# Antibody Fv design against a DUF1318 domain-containing protein

The target is the DUF1318 domain-containing protein from Dissulfuribacter thermophilus.

Target sequence: MFFVGMNYSAFAVDPIKEAKARMLKRIPAILELKQKGIVGENNRGFLELIRQDKRAKKLVDDENRDRRIIYAFISKQQGVSIDVVERLRAKQIRHKARPGEWLQDQTGRWYKKR

Starting heavy (HC) and light (LC) variable domains, each numbered sequentially: VH: QVQLQESGPGLVAPSQSLSITCTVSGFSLSNSVVNWVRQPPGKGLEWLGMIEKIGSTTYNSALKSRLSISKDNSKSQVFLKMNSLHTDDTARYYCARSQDFYLAYWGQGTTVTVSS VL: DIVLTQSPASLSASVGETVTITCRASGNIDDDLAWYQQKQGKSPQLLVYYASSLADGVPSRFSGSGSGTQYSLKINSLQPDDFGSYYCQHFYEPPYTFGGGTKLEIK

In silico complex, binder last:
Amino acid sequence: MFFVGMNYSAFAVDPIKEAKARMLKRIPAILELKQKGIVGENNRGFLELIRQDKRAKKLVDDENRDRRIIYAFISKQQGVSIDVVERLRAKQIRHKARPGEWLQDQTGRWYKKR
Amino acid sequence: QVQLQESGPGLVAPSQSLSITCTVSGFSLSNSVVNWVRQPPGKGLEWLGMIEKIGSTTYNSALKSRLSISKDNSKSQVFLKMNSLHTDDTARYYCARSQDFYLAYWGQGTTVTVSS
Amino acid sequence: DIVLTQSPASLSASVGETVTITCRASGNIDDDLAWYQQKQGKSPQLLVYYASSLADGVPSRFSGSGSGTQYSLKINSLQPDDFGSYYCQHFYEPPYTFGGGTKLEIK
């Protein structure tokens, strides 16, 4: 079949590559919102609103959608539950966070990184 | 099951202060936004303010000089204080929990009458 | 502060009729609008959020619409349980003000 699959692989969507690209593009906006105290990192490896802000809500939802794609991929690749992936990522995020950023500890309390 | 319950003084004299406690259950107060709303008898709803996850507060512009909202996460309680009461502060006072900004869960309210 | 103006302030209608209540904002609120129902002696209940999304358990005869500064709540085929007061509220920026309310009474 001449038309079957000819150029499809050349234009194939890679959900992981696309998610990573969107996440990379969002980094400056996320850092700004973190410095303003509008968003923080929860204990499951996702962004959460610290203060109610409509525009930040959209950015948070978009970023978390992409993070879930990445966590699902890692979970499948490594044969561990997505819950384990999320908790490990949250630990990495807490370690790398800048002073003044909002984080959530294992008990669910929010605190500011020193 | 999400629940909110207001408890207040019932009757308060003018010029005094009002204190109302909202006791919550079925959700984590430390990870929630709680609002205060009042309704004078026979009248509409008036948003008073909110307290966010980290304890930051936002108030109704017209009332903010007289309002204070605070909470105690360990007791699952949110507090409303209003100073310098007037008779037109007579109302039913509600606490309500936000769900993505919108007031999805309400307490039954408590009536406060300001009268000499 | 954004002011919400509801119309009408009161409305009489019969069971089976269709009614529309409006909420006009003094400035653009980008669909950040909720509708609440309050029956006599009860707490408000969320009906509609984000201008047009039905809250869980709300009958499909309720619908919200609008954009920018003009919003509406439509109630098709009124039931006895629908009589009461209706309020809009915005969440665009604090203070999160309410409309003045619309009392829906049985004719």

All structures and binding outcomes here are computed predictions, not measurements.

## Round 1: HC K53E

HC K53, in CDR-H2, forms a salt bridge with target E48 and a hydrogen bond to the target L49 backbone. If K53E were the only difference from the parent (the best design so far), would predicted binding remain the same?

Result: No, it would fall sharply. The variant cannot be placed reliably, perhaps because glutamate gives up both bonds and repels target E48. The starting design remains the parent.

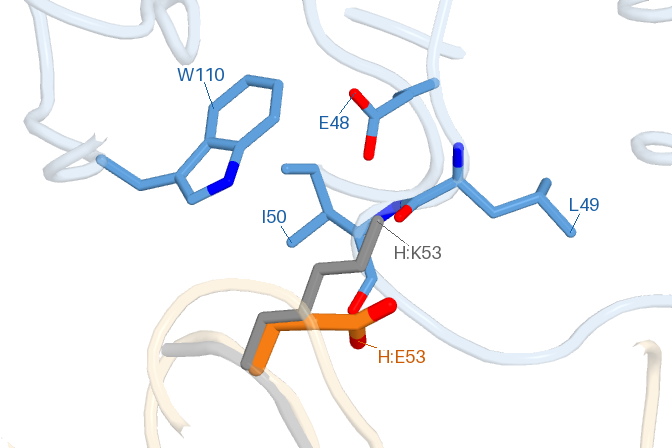
HC K53E laid onto the parent's pose, with the old side chain gray, the new one orange, and target E48, L49, I50 and W110 blue. Here and below, any dashes link polar atoms that lie close in one sampled model; the text counts only contacts that most of the models share.

## Round 2: HC I54V

HC I54, in CDR-H2, rests against target I50 and W102. What is the predicted binding outcome of I54V?

Result: An improvement, and the variant becomes the parent. Valine keeps these contacts and adds target W110. The smaller branched side chain may settle more snugly into this hydrophobic patch.

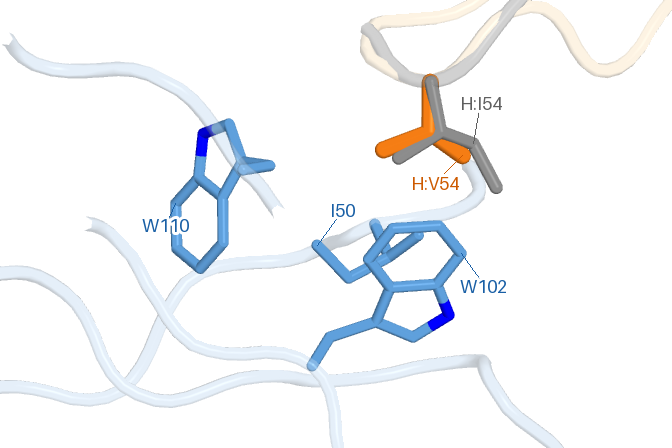
HC I54V with target I50, W102 and W110.

## Round 3: HC V33L

HC V33, in CDR-H1, lies against target Q52. Would V33L be a predicted gain or loss for binding?

Result: A large loss, so valine stays. No dependable binding mode emerges. Leucine is also hydrophobic, but its extra length may crowd target Q52.

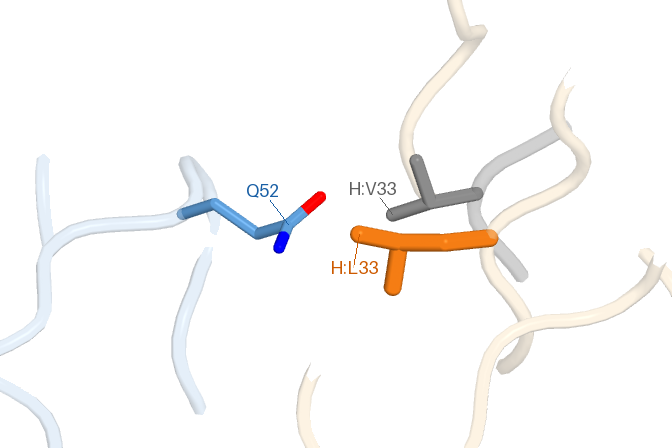
HC V33L with target Q52.

## Round 4: HC F101E

HC F101, in CDR-H3, contacts target Q52, D53 and K57. Were the binder to carry F101E, how would it fare against the parent?

Result: Likely far worse, with no trustworthy model of the complex. Glutamate could in principle pair with target K57, but it probably sacrifices the ring's broad packing surface and may repel target D53. Phenylalanine stays.

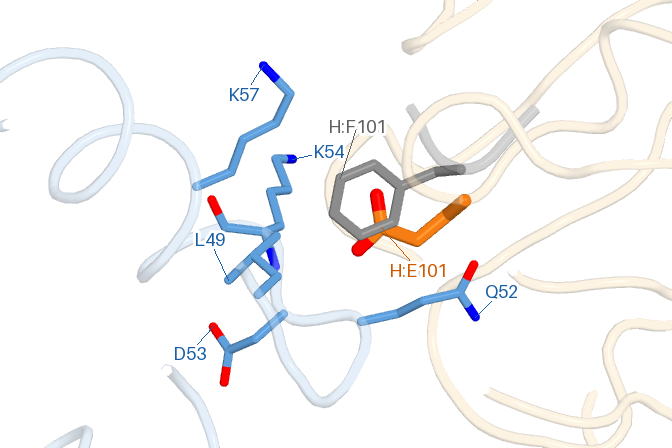
HC F101E with target L49, Q52, D53, K54 and K57.

## Round 5: HC N31S

HC N31, in CDR-H1, hydrogen-bonds to target W110. What is the expected affinity change for N31S?

Result: A decrease, so asparagine is kept. Serine loses the hydrogen bond and only grazes target E48. It is polar too, but seems too short to stand in for the amide.

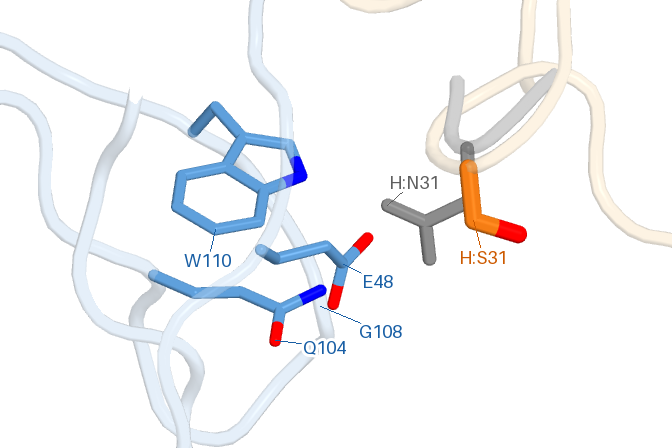
HC N31S with target E48, Q104, G108 and W110.

## Round 6: HC V54P

HC V54 nestles among target I50, W102 and W110. If V54P were the only change, would predicted binding remain the same?

Result: No, it would decrease, and valine stays. The variant's placement is uncertain. Proline is small and nonpolar, but it restricts the backbone and lacks an amide hydrogen, which may distort CDR-H2.

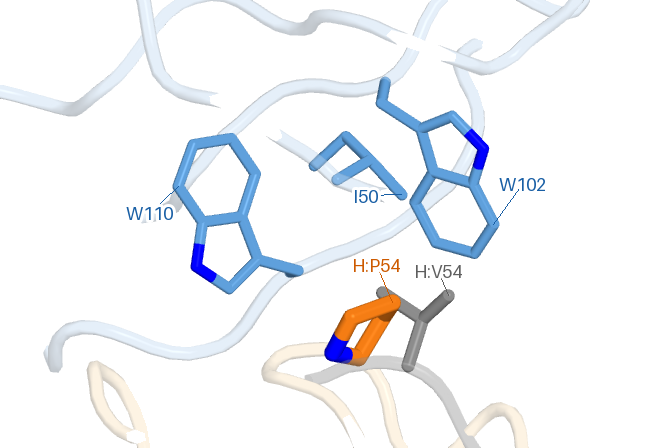
HC V54P with target I50, W102 and W110.

## Round 7: HC D100K/F101Y and LC D32W

In CDR-H3, HC D100 forms a salt bridge with target K57, while HC F101 touches target Q52, D53 and K57. LC D32, in CDR-L1, lies against target K54 and pairs with its charge. What is the predicted outcome of making all three replacements?

Result: A large reduction, leaving the parent unchanged. No convincing complex forms. Lysine facing target K57 is a plausible cause, but the tyrosine hydroxyl or bulky tryptophan could also interfere, and their effects cannot be separated.

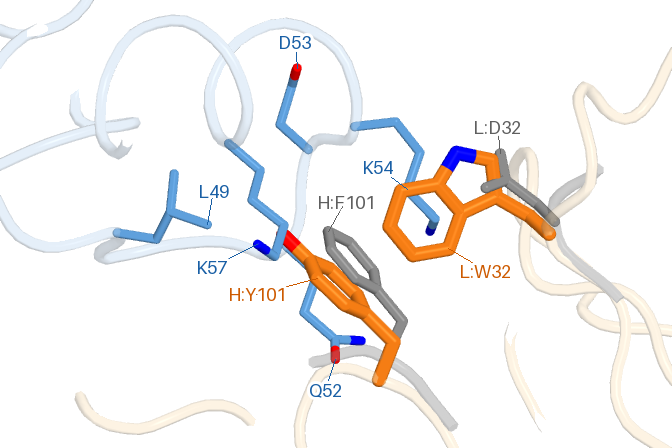
HC F101Y and LC D32W with target L49, Q52, D53, K54 and K57.

## Round 8: HC N31S and LC D31N/Y96I

HC N31 hydrogen-bonds to target W110, and LC Y96, in CDR-L3, to target Q52. LC D31, in CDR-L1, has no consistent target partner. Would these replacements together be a predicted gain or loss?

Result: A large loss, with no reliable placement, so none is kept. HC N31S alone causes a milder predicted drop, suggesting that the LC replacements add harm. Isoleucine cannot supply tyrosine's hydrogen bond, though neither LC replacement is tested alone.

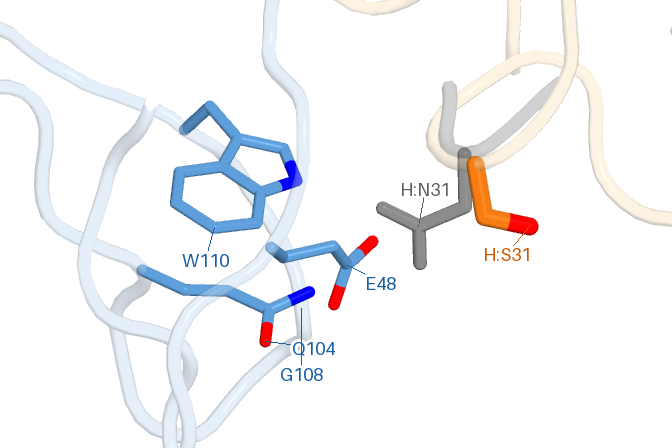
HC N31S with target E48, Q104, G108 and W110.

## Round 9: HC V54E

HC V54 sits against target I50, W102 and W110. Were the binder to carry V54E, how would it fare against the parent?

Result: Likely far worse, so valine remains. The binding mode is unresolved. Burying a carboxylate among these hydrophobic side chains would probably strip away its water with little compensation.

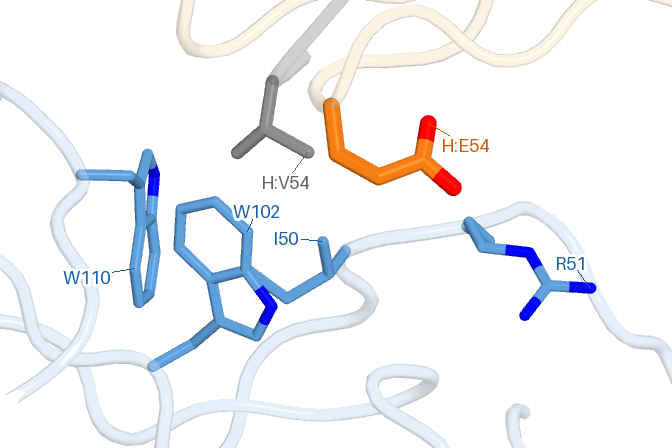
HC V54E with target I50, R51, W102 and W110.

## Round 10: HC F101N

The ring of HC F101 meets target Q52, D53 and K57. What is the expected affinity change for F101N?

Result: A large decrease, and the parent stands. The variant finds no credible position on the target. Since neutral asparagine also fares badly, lost packing may explain more than glutamate's charge does in round 4.

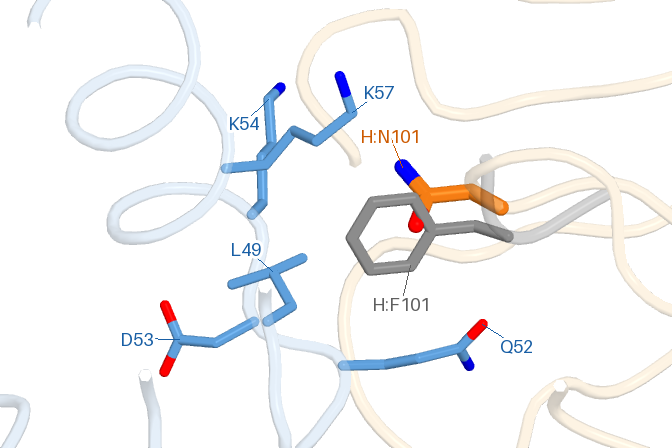
HC F101N laid onto the parent's pose, with target L49, Q52, D53, K54 and K57.

## Round 11: HC F101I

HC F101 again starts in contact with target Q52, D53 and K57. If F101I were the only change, would predicted binding remain the same?

Result: No, it would drop steeply, and phenylalanine is retained. The complex cannot be modelled with confidence. Hydrophobicity alone appears insufficient, and the ring's flat shape and reach probably matter.

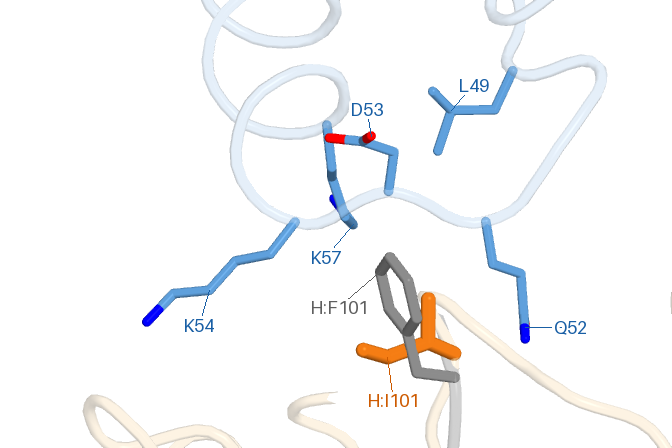
HC F101I with target L49, Q52, D53, K54 and K57.

## Round 12: HC K53V

HC K53 pairs with target E48 and hydrogen-bonds to the target L49 backbone. What is the predicted binding outcome of K53V?

Result: A large reduction, so the parent is unchanged. No dependable arrangement appears. Valine can make neither polar interaction and may be too short to compensate through packing.

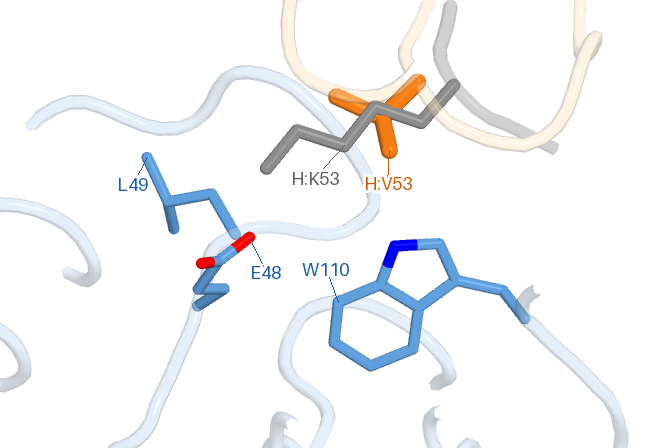
HC K53V with target E48, L49 and W110.

## Round 13: HC K53L and LC D32F/Y92S

HC K53 bonds with target E48 and the target L49 backbone. LC D32 touches target K54 and forms a salt bridge with it, while LC Y92, in CDR-L3, makes no lasting target contact. Would this combination be a predicted gain or loss?

Result: A gain, and all three replacements enter the parent. HC L53 lies against target E48 and W110, LC F32 rests on target K54, and LC S92 hydrogen-bonds to that lysine. HC M50 also gains contact with target Q52, and HC F101 with target L49.

The new packing and hydrogen bond apparently outweigh the lost salt bridges, which on an exposed surface often contribute little. Leucine may reach where valine cannot, but no single replacement can be credited.

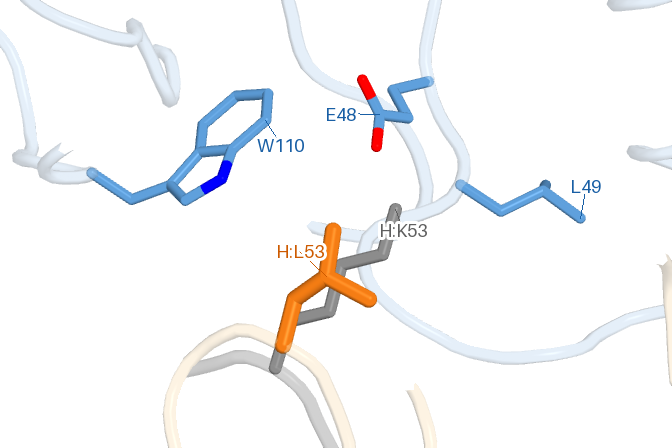
HC K53L with target E48, L49 and W110.

## Round 14: HC S56T

HC S56, in CDR-H2, touches target R51. Were the binder to carry S56T, how would it fare against the parent?

Result: Likely better, and it becomes the parent. Threonine still touches target R51, while HC M50 loses contact with target Q52. The contacts do not explain the gain, though the added methyl might steady the loop.

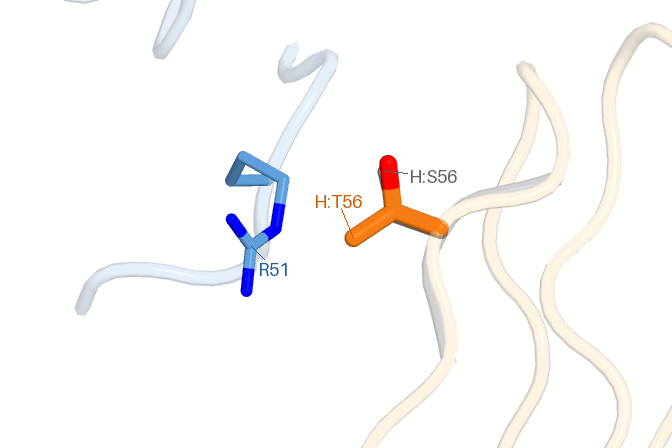
HC S56T with target R51.

## Round 15: HC E52Q

HC E52, in CDR-H2, lies along target R51, forms a salt bridge with it and hydrogen-bonds to the target Q52 backbone. What is the expected affinity change for E52Q?

Result: A large decrease, so glutamate stays. Glutamine still touches target R51 but makes neither bond. HC T56 also loses target R51, and HC S30 loses its hydrogen bond to the target G108 backbone. Because the two side chains are similar in size, the carboxylate probably anchors this region.

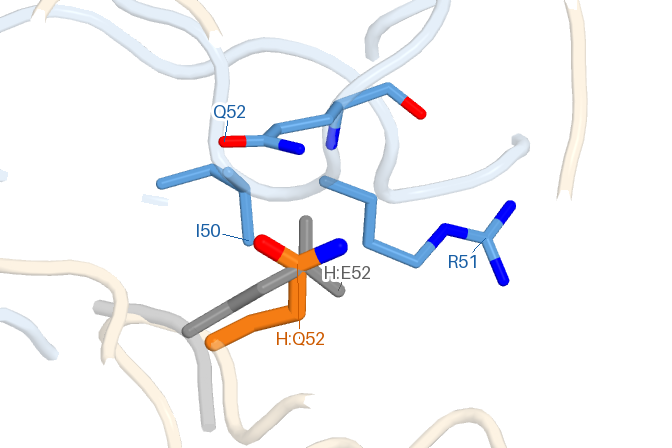
HC E52Q with target I50, R51 and Q52.

## The final design

The best design comes from round 14 and carries HC K53L/I54V/S56T and LC D32F/Y92S. It is predicted to bind far better than the start, with a confidently modelled interface.

Final sequence: VH: QVQLQESGPGLVAPSQSLSITCTVSGFSLSNSVVNWVRQPPGKGLEWLGMIELVGTTTYNSALKSRLSISKDNSKSQVFLKMNSLHTDDTARYYCARSQDFYLAYWGQGTTVTVSS VL: DIVLTQSPASLSASVGETVTITCRASGNIDDFLAWYQQKQGKSPQLLVYYASSLADGVPSRFSGSGSGTQYSLKINSLQPDDFGSYYCQHFSEPPYTFGGGTKLEIK

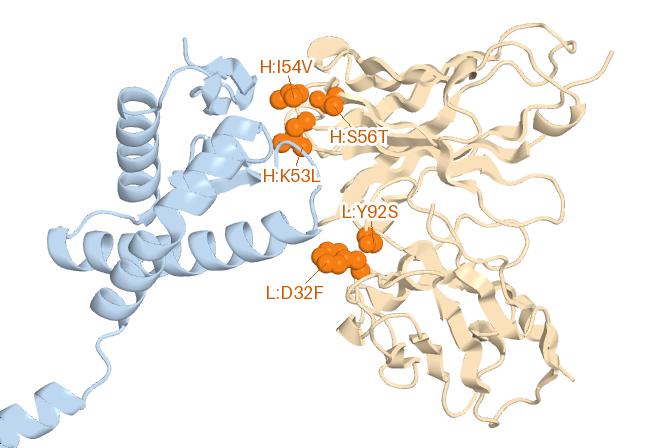
The final complex, with the target pale blue, the binder pale orange and side chains that differ from the start as orange spheres.

## What this target wants

Around the target's I50–D53 loop, the predictions favor glutamate at HC 52 and threonine at HC 56, both against target R51. They also favor compact valine at HC 33 beside target Q52, which accepts or donates a hydrogen bond with LC Y96. Phenylalanine at HC 101 spans the target surface from L49 to K57.

The hydrophobic patch of target I50, W102 and W110 suits valine at HC 54, while HC S30 and N31 add hydrogen bonds around target Q104, G108 and W110. Leucine at HC 53 is favored in combination with LC F32 and S92, which meet target K54. The acidic LC D30 and HC D100 pair with target K54 and K57, respectively, though neither is tested alone.

The predictions argue against glutamate or valine at HC 53, proline or glutamate at HC 54, leucine at HC 33, serine at HC 31, neutralizing HC E52, and giving up the ring at HC 101.